Nanobody design against a histidine kinase/HSP90-like ATPase domain

The target, a histidine kinase/HSP90-like ATPase domain-containing protein from Pseudomonadota: MRQELELVRAYLELMHMRMPDRLQFDLQADEAALALRCPPMTLLSLVENAVRHGIDPSEEGGRIDVHVRVQDGRCRAEVSDTGVGLQRAGDGPGTGLATLRERLQLVFGGDAKLNLAVLVPHGVRAELDFPAQASPA

The starting nanobody (VHH): QVQLVESGGGLVQAGGSLRLSCAASGSISSLGYVGWYRQAPGKQRELVAAIDPDGETYYADSVKGRFTLSRDNAKNTVYLQMNSLKPEDTAVYYCNVISYGLYWGQGTQVTVSS

Predicted structure:
């Protein structure tokens, strides 16, 4: 998880440099989450979707919040954006999310959940919930 | 696996120029996103220049017009041309690469004397 959060921070710093007036972000993570197993590119896939589908289409831009919490033997990672929202008319399912769901199945054997929700007044929250397992070595 | 090597740092007088290099080696198929950061003593590390996979370049306001980023994909190398250097540019300069992971170089010292 530590390496994945460092990767996400580096990506968001770069995206902020691209759009200094249109993108703000924050990362918050429980200390207990940093040593947990996380498949590579998991959080980055969610954050990249938030940038490409939420913030980039928004003239005013918005905010991306990444929160990682550990509770009751579960790790919950949330990527929220204040962008244009989910499911514009005619949009099909993203292949990136299908690929992510397959990787989660391989690592956690179906004990991981990825849920998307539309936010009020606009934006998307992607919530990933998986077993809190220590990363090997 | 992937190693980044910065070079081209040194001592230069104000108004002078330096060219930094960030060369990637090992198991990397493309550079992806590349960032140049700097950290002066007692200050936070800051992103000063970046180049995306499409070759578009971005700069912090403090270096716009003085720094130029370029990429040689055949050599897996990124260059930072630094012109009109100021004492405020004195720092350790680091590159990073966002490809299949996050990779950092060890840093190269740039010192600009007045």
């Amino acid at each position: 998880m530590r390496q994945e959060l460092e990767l996400v921070r580096a990506y968001l710093e770069l995206m902020h440099m691209r759009m200094p007036d249109r993108l703000q972000f924050d990362l918050q993570a429980d200390e207990a989450a940093l040593a947990l197993r996380c498949p590579p590119m998991t959080l980055l896939s969610l954050v990249e979707n938030a940038v490409r589908h939420g913030i980039d289409p928004s003239e005013e831009g918005g905010r991306i919040d990444v929160h990682v919490r550990v509770q009751d033997g579960r790790c919950r990672a949330e990527v929220s954006d204040t962008g244009v929202g989910l499911q514009r008319a005619g949009d099909g399912p993203g292949t990136g999310l299908a690929t992510l769901r397959e990787r989660l199945q391989l690592v956690f054997g179906g004990d991981a959940k990825l849920n998307l929700a539309v936010l009020v007044p606009h934006g998307v929250r992607a919530e990933l919930d998986f077993p809190a397992q220590a990363s090997p070595a | 696996q992937v190693q980044l090597v910065e070079s081209g740092g040194g001592l230069v007088q104000a108004g002078g120029s330096l060219r930094l290099s960030c060369a990637a080696s090992g198991s990397i198929s493309s550079l992806g996103y590349v960032g140049w950061y700097r950290q002066a003593p007692g200050k936070q590390r800051e992103l000063v220049a970046a180049i995306d996979p499409d070759g578009e370049t971005y700069y912090a306001d403090s270096v716009k017009g003085r720094f130029t980023l370029s990429r040689d994909n055949a050599k897996n190398t990124v260059y930072l041309q630094m012109n009109s250097l100021k004492p405020e540019d004195t720092a350790v300069y680091y590159c990073n690469v966002i490809s299949y992971g996050l990779y950092w170089g060890q840093g190269t010292q740039v010192t600009v004397s007045s």

The site was a mostly helical surface, made up of target residues Q3, E6, L7, A10, Y11, E13, L14, M15, M17 and R18, with P40 and M41 in a loop alongside. Both chains are numbered sequentially, without an antibody numbering scheme. All structures and binding effects described here were predicted by computer, and none was measured in a laboratory.

In the starting nanobody, Y33 of CDR1 lay against target Y11, L14 and M15. From CDR2, A50 met target L14, while Y58 covered M17 and R18. From CDR3, I98 rested on target L7, A10 and Y11, and L102 on E6, L7 and A10. The framework also took part, with Y37 hydrogen-bonding to target E13 and L47 lying against E13 and M17. Each round made a set of swaps in the nanobody and compared the result with the parent, the best design up to that point.

1. Y33->I and Y58->F made the modelled interaction far weaker. In the parent, the CDR1 tyrosine spread its ring over target Y11, L14 and M15, and the CDR2 tyrosine lay on M17 and R18. The variant could not be placed reliably on the target. Isoleucine is hydrophobic but lacks a broad, flat face, which may have mattered more than the loss of a hydroxyl at 58.

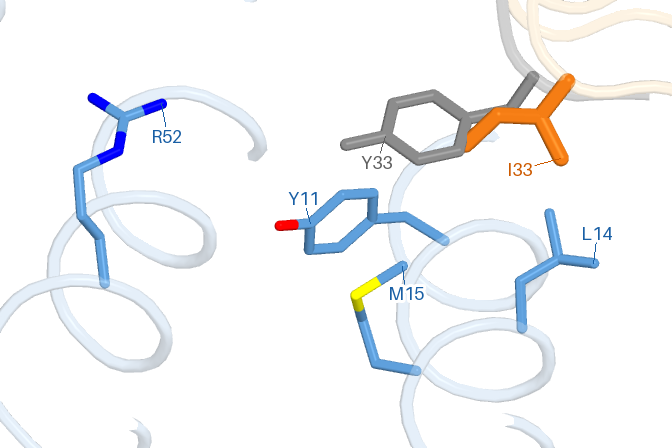
Y33->I beside target Y11, L14 and M15, with the old side chain in gray, the new one in orange and target residues in blue. Dashes in these pictures mark polar contacts in a single prediction; the text counts only contacts that most of the models share.

2. With I98->Y and Y100->K, both in CDR3, the design scored far below the parent. I98 had fitted against target L7, A10 and Y11, whereas Y100 only grazed M41. No dependable binding geometry emerged. A tyrosine may be too long for the space at 98, and lysine brought a charge near a nonpolar methionine, but the two effects could not be separated.

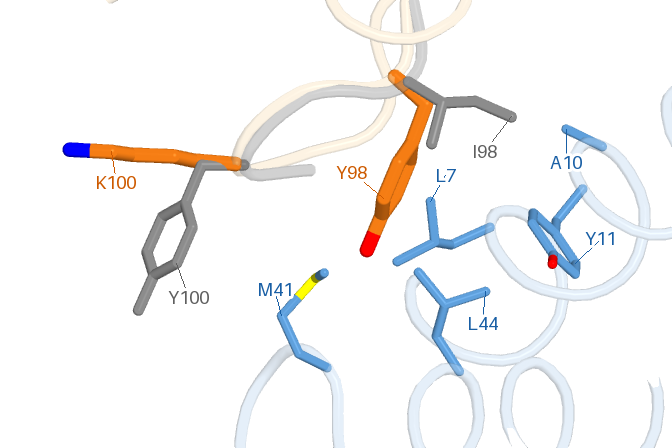
I98->Y and Y100->K, overlaid on the parent's pose, near target L7, A10, Y11 and M41.

3. The CDR3 swaps G101->L and L102->M gave a much weaker modelled interaction. G101 had been at the fringe of target L7 and M41, and L102 had sat against E6, L7 and A10. The variant's position on the target was uncertain. Flexible methionine may have held the helix less well than branched leucine, or the new side chain at 101 may have disturbed the loop.

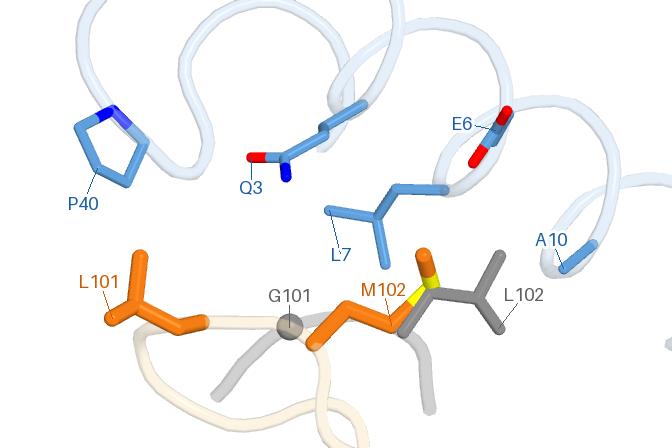
L102->M and G101->L near target Q3, E6, L7 and A10.

4. Y59->R and Y100->D produced a design that scored above the parent. Position 59, in CDR2, only brushed target M17 before and after, and the same was true of CDR3 position 100 and target M41. The contacts therefore did not explain the gain, although charged side chains generally suit positions left open to water. Both swaps were carried forward.

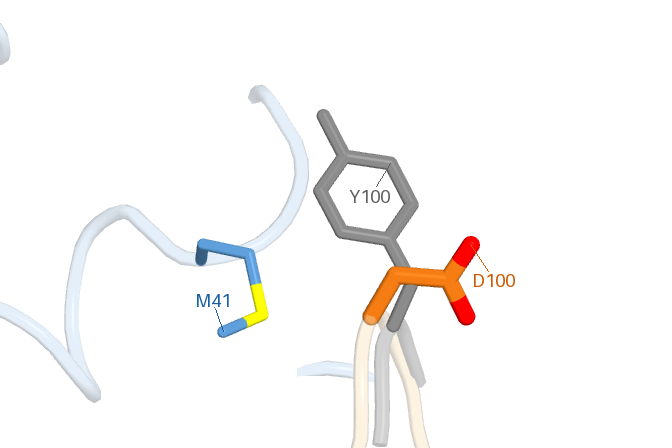
Y100->D beside target M41.

5. After N96->Y and D100->S in CDR3, the modelled interaction was weaker. N96 had hardly reached target A10, and the larger tyrosine now pressed against it. Framework Y37 also gained packing against target E13, while position 100 stayed marginal to M41. The added contact did not account for the decline. Crowding at 96 or the loss of the aspartate could have been responsible, and the parent was kept.

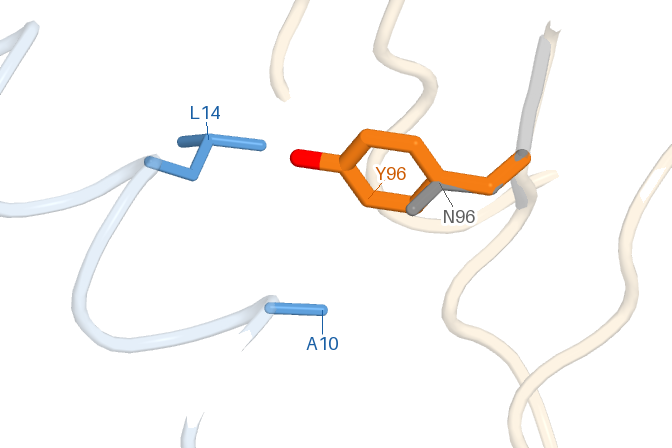
N96->Y near target A10 and L14.

6. Y58->F, I98->H and G101->I strengthened the modelled interaction. In CDR2, F58 kept target M17 and R18 and added L14, a good partner for a nonpolar ring. In CDR3, H98 covered the same target L7, A10 and Y11 as the isoleucine had. I101 now lay against target Q3, where glycine had no side chain to offer, although L102 lost its contact with E6. The wider coverage plausibly helped, but no single swap could be credited. All three joined R59 and D100 in the new parent.

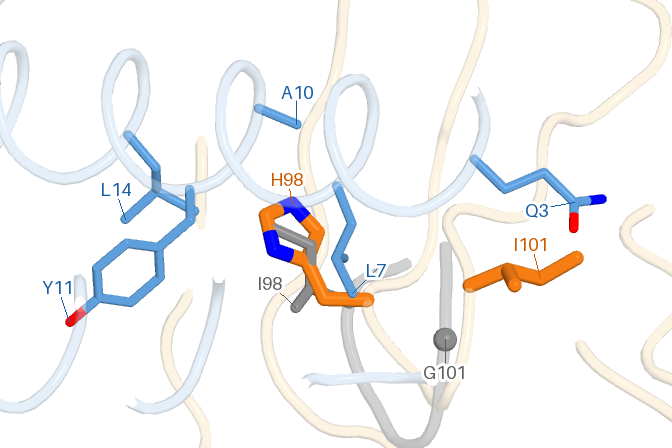
I98->H and G101->I with target Q3, L7, A10, Y11 and L14.

7. A variant carrying Y33->W, F58->D and R59->K scored far below the parent. Y33 and F58 had been the rings on either side of target L14, while R59 only skimmed M17. No trustworthy pose was found. Aspartate might seem a partner for target R18, but it took away the nonpolar surface facing L14 and M17. Tryptophan may also have been too bulky at 33.

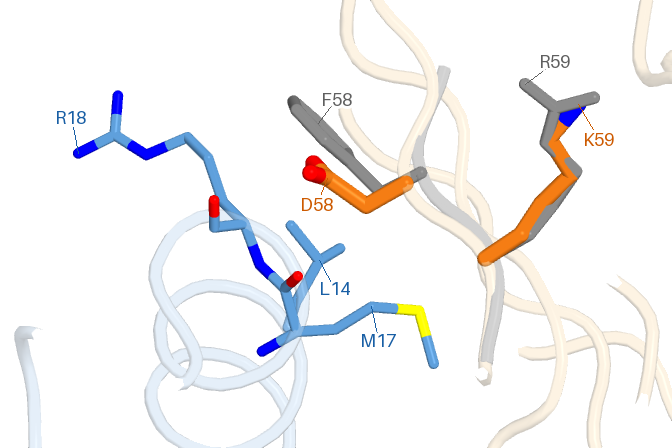
F58->D and R59->K, overlaid on the parent's pose, near target L14, M17 and R18.

8. Y33->D, I101->V and L102->T left the modelled interaction far weaker. The parent's residues had covered target Y11, L14 and M15 from CDR1, and Q3, L7 and A10 from CDR3. With all three side chains made smaller, the nanobody had no well-defined placement. A carboxylate at 33 and a hydroxyl at 102 were probably poor matches for the largely hydrophobic surfaces opposite them.

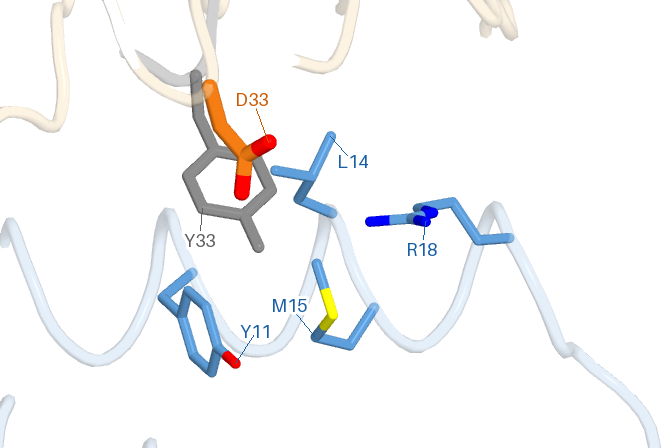
Y33->D facing target Y11, L14, M15 and R18.

9. F58->W, H98->L and L102->I put the design far below the parent. In CDR2, W58 held target M17 and R18 but lost L14. In CDR3, L98 added L14 to the target L7, A10 and Y11 that histidine had covered, and I102 kept L7 while trading A10 for E6. Elsewhere, A50 came away from target L14 and I101 from Q3. These losses at unchanged residues suggested that the new shapes had shifted the fit, even though every incoming side chain was hydrophobic.

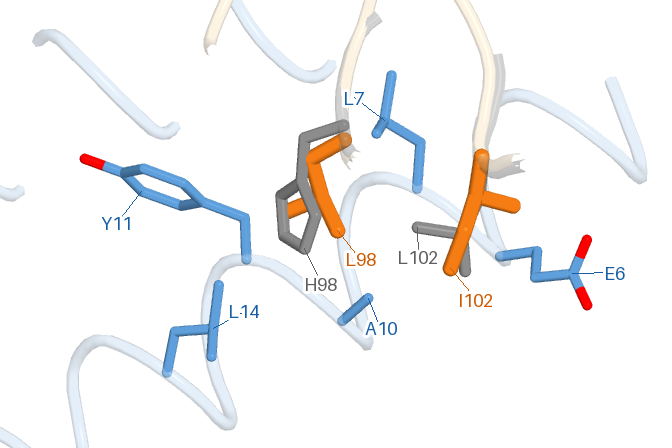
H98->L and L102->I against target E6, L7, A10, Y11 and L14.

10. The modelled interaction weakened sharply with D100->P and I101->R. In the parent's CDR3, D100 had only slight contact with target L7, P40 and M41, and I101 leaned on Q3. The variant yielded no credible complex. Proline restricts the backbone and may have reshaped the loop, while arginine replaced a compact nonpolar group with a long, charged one.

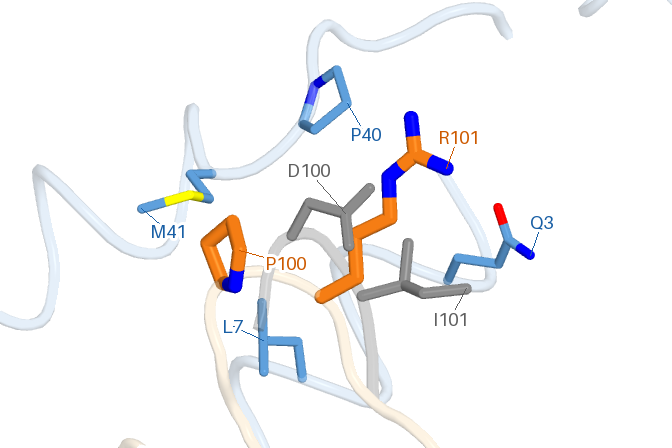
D100->P and I101->R, overlaid on the parent's pose, near target Q3, L7, P40 and M41.

11. With Y33->Q and I101->T, the design scored well below the parent, by a large margin. The tyrosine's contacts with target Y11, L14 and M15, and the isoleucine's with Q3, had no reliable counterparts, because the pose was uncertain. Glutamine offered no aromatic face in CDR1. Threonine kept the branching of isoleucine in CDR3 but was shorter and more polar, so both swaps probably reduced the available packing.

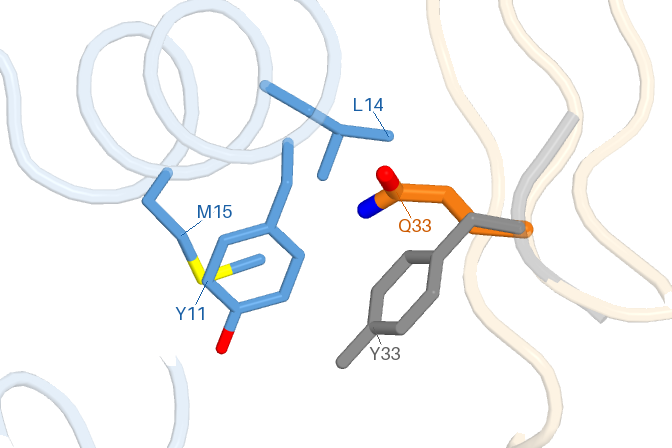
Y33->Q, overlaid on the parent's pose, beside target Y11, L14 and M15.

12. Y33->I together with I101->P led to a far weaker modelled interaction. These swaps removed the CDR1 ring from target Y11, L14 and M15 and changed the CDR3 residue that met Q3. As in round 1, a design with I33 could not be positioned with confidence. That repeat cast suspicion on the loss of the tyrosine, though proline could also have bent CDR3.

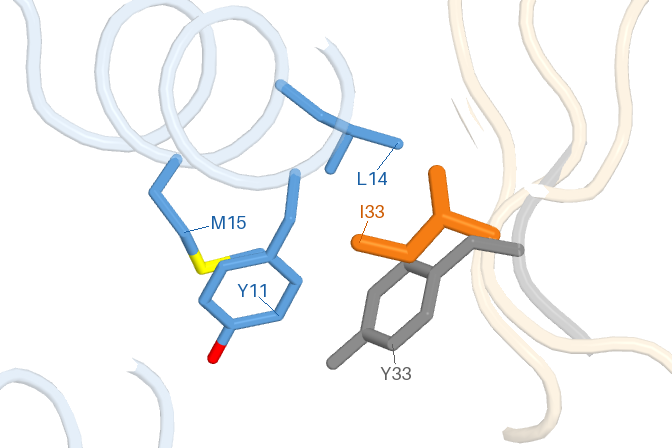
Y33->I, overlaid on the parent's pose, near target Y11, L14 and M15.

13. The combination of Y33->G, F58->P and N96->D scored far below the parent. Both rings flanking target L14 were gone, along with the surface they had presented to Y11, M15, M17 and R18. CDR3 position 96 had made only glancing contact with target A10. No convincing pose remained, most likely because glycine and proline could not replace so much packing.

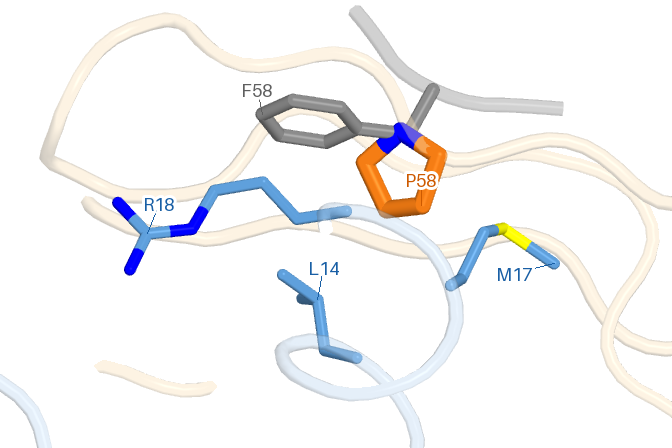
F58->P, overlaid on the parent's pose, near target L14, M17 and R18.

14. F58->Y, D100->T and L102->E greatly weakened the modelled interaction, and the binding geometry became unreliable. Tyrosine at 58 had already been compatible with target M17 and R18 in earlier parents, and D100 was peripheral. That left the CDR3 glutamate as the likeliest cause. It put a negative charge where leucine had lain on target L7 and A10, close to the acidic E6.

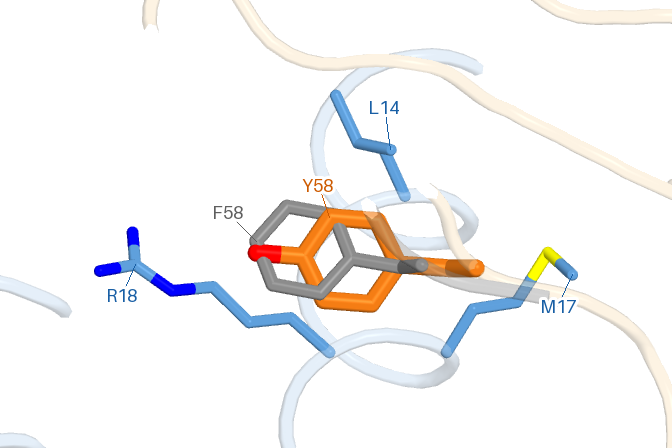
F58->Y beside target L14, M17 and R18.

15. Y33->I, H98->L and D100->F gave a design scoring far below the parent. Y33 and H98 had shared target Y11, one also covering L14 and M15 and the other L7 and A10, while D100 sat at the edge near P40 and M41. The variant had no secure placement. Leucine at 98 had still allowed a pose in round 9, which pointed toward I33 or the bulky F100, without settling the matter.

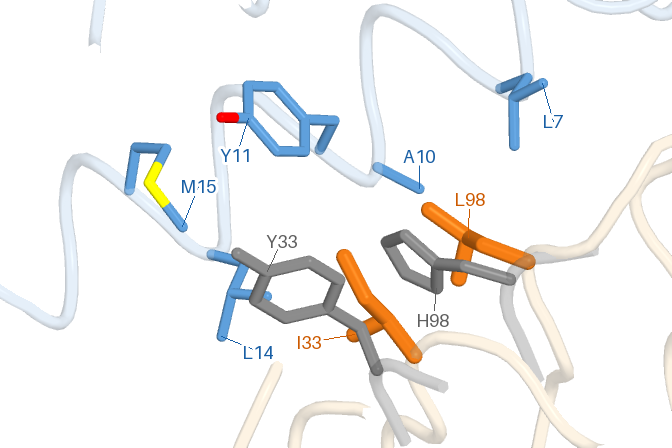
H98->L and Y33->I with target L7, A10, Y11, L14 and M15.

The best design overall came from round 6 and carried Y58->F, Y59->R, I98->H, Y100->D and G101->I. It scored far above the starting nanobody, and its interface was predicted with confidence.

Its sequence: QVQLVESGGGLVQAGGSLRLSCAASGSISSLGYVGWYRQAPGKQRELVAAIDPDGETFRADSVKGRFTLSRDNAKNTVYLQMNSLKPEDTAVYYCNVHSDILYWGQGTQVTVSS

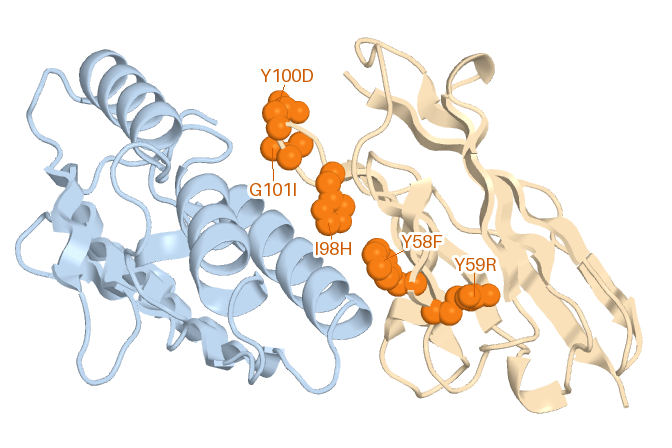
The final complex, with the target in pale blue, the nanobody in pale orange and the side chains that differ from the start as orange spheres.

On this target, the predictions favored close-fitting cover of the hydrophobic helical face. Around target L14, that meant tyrosine at nanobody position 33 for Y11 and M15, phenylalanine at 58 for M17 and R18, and A50 and L47 alongside, with Y37 hydrogen-bonding to target E13. In CDR3, they favored a medium-sized side chain such as histidine at 98 and leucine at 102, both over target L7 and A10, and isoleucine at 101 reaching Q3. The marginal positions 59 and 100 accommodated arginine and aspartate.

The predictions argued against replacing Y33 or L102, since every variant that did so scored far below its parent, even with another hydrophobic residue. They also disfavored designs with charges facing the nonpolar patches, prolines at the interface, or larger rings at 58, 96 or 98. Because swaps were always made in groups, these preferences remain inferences about the individual positions.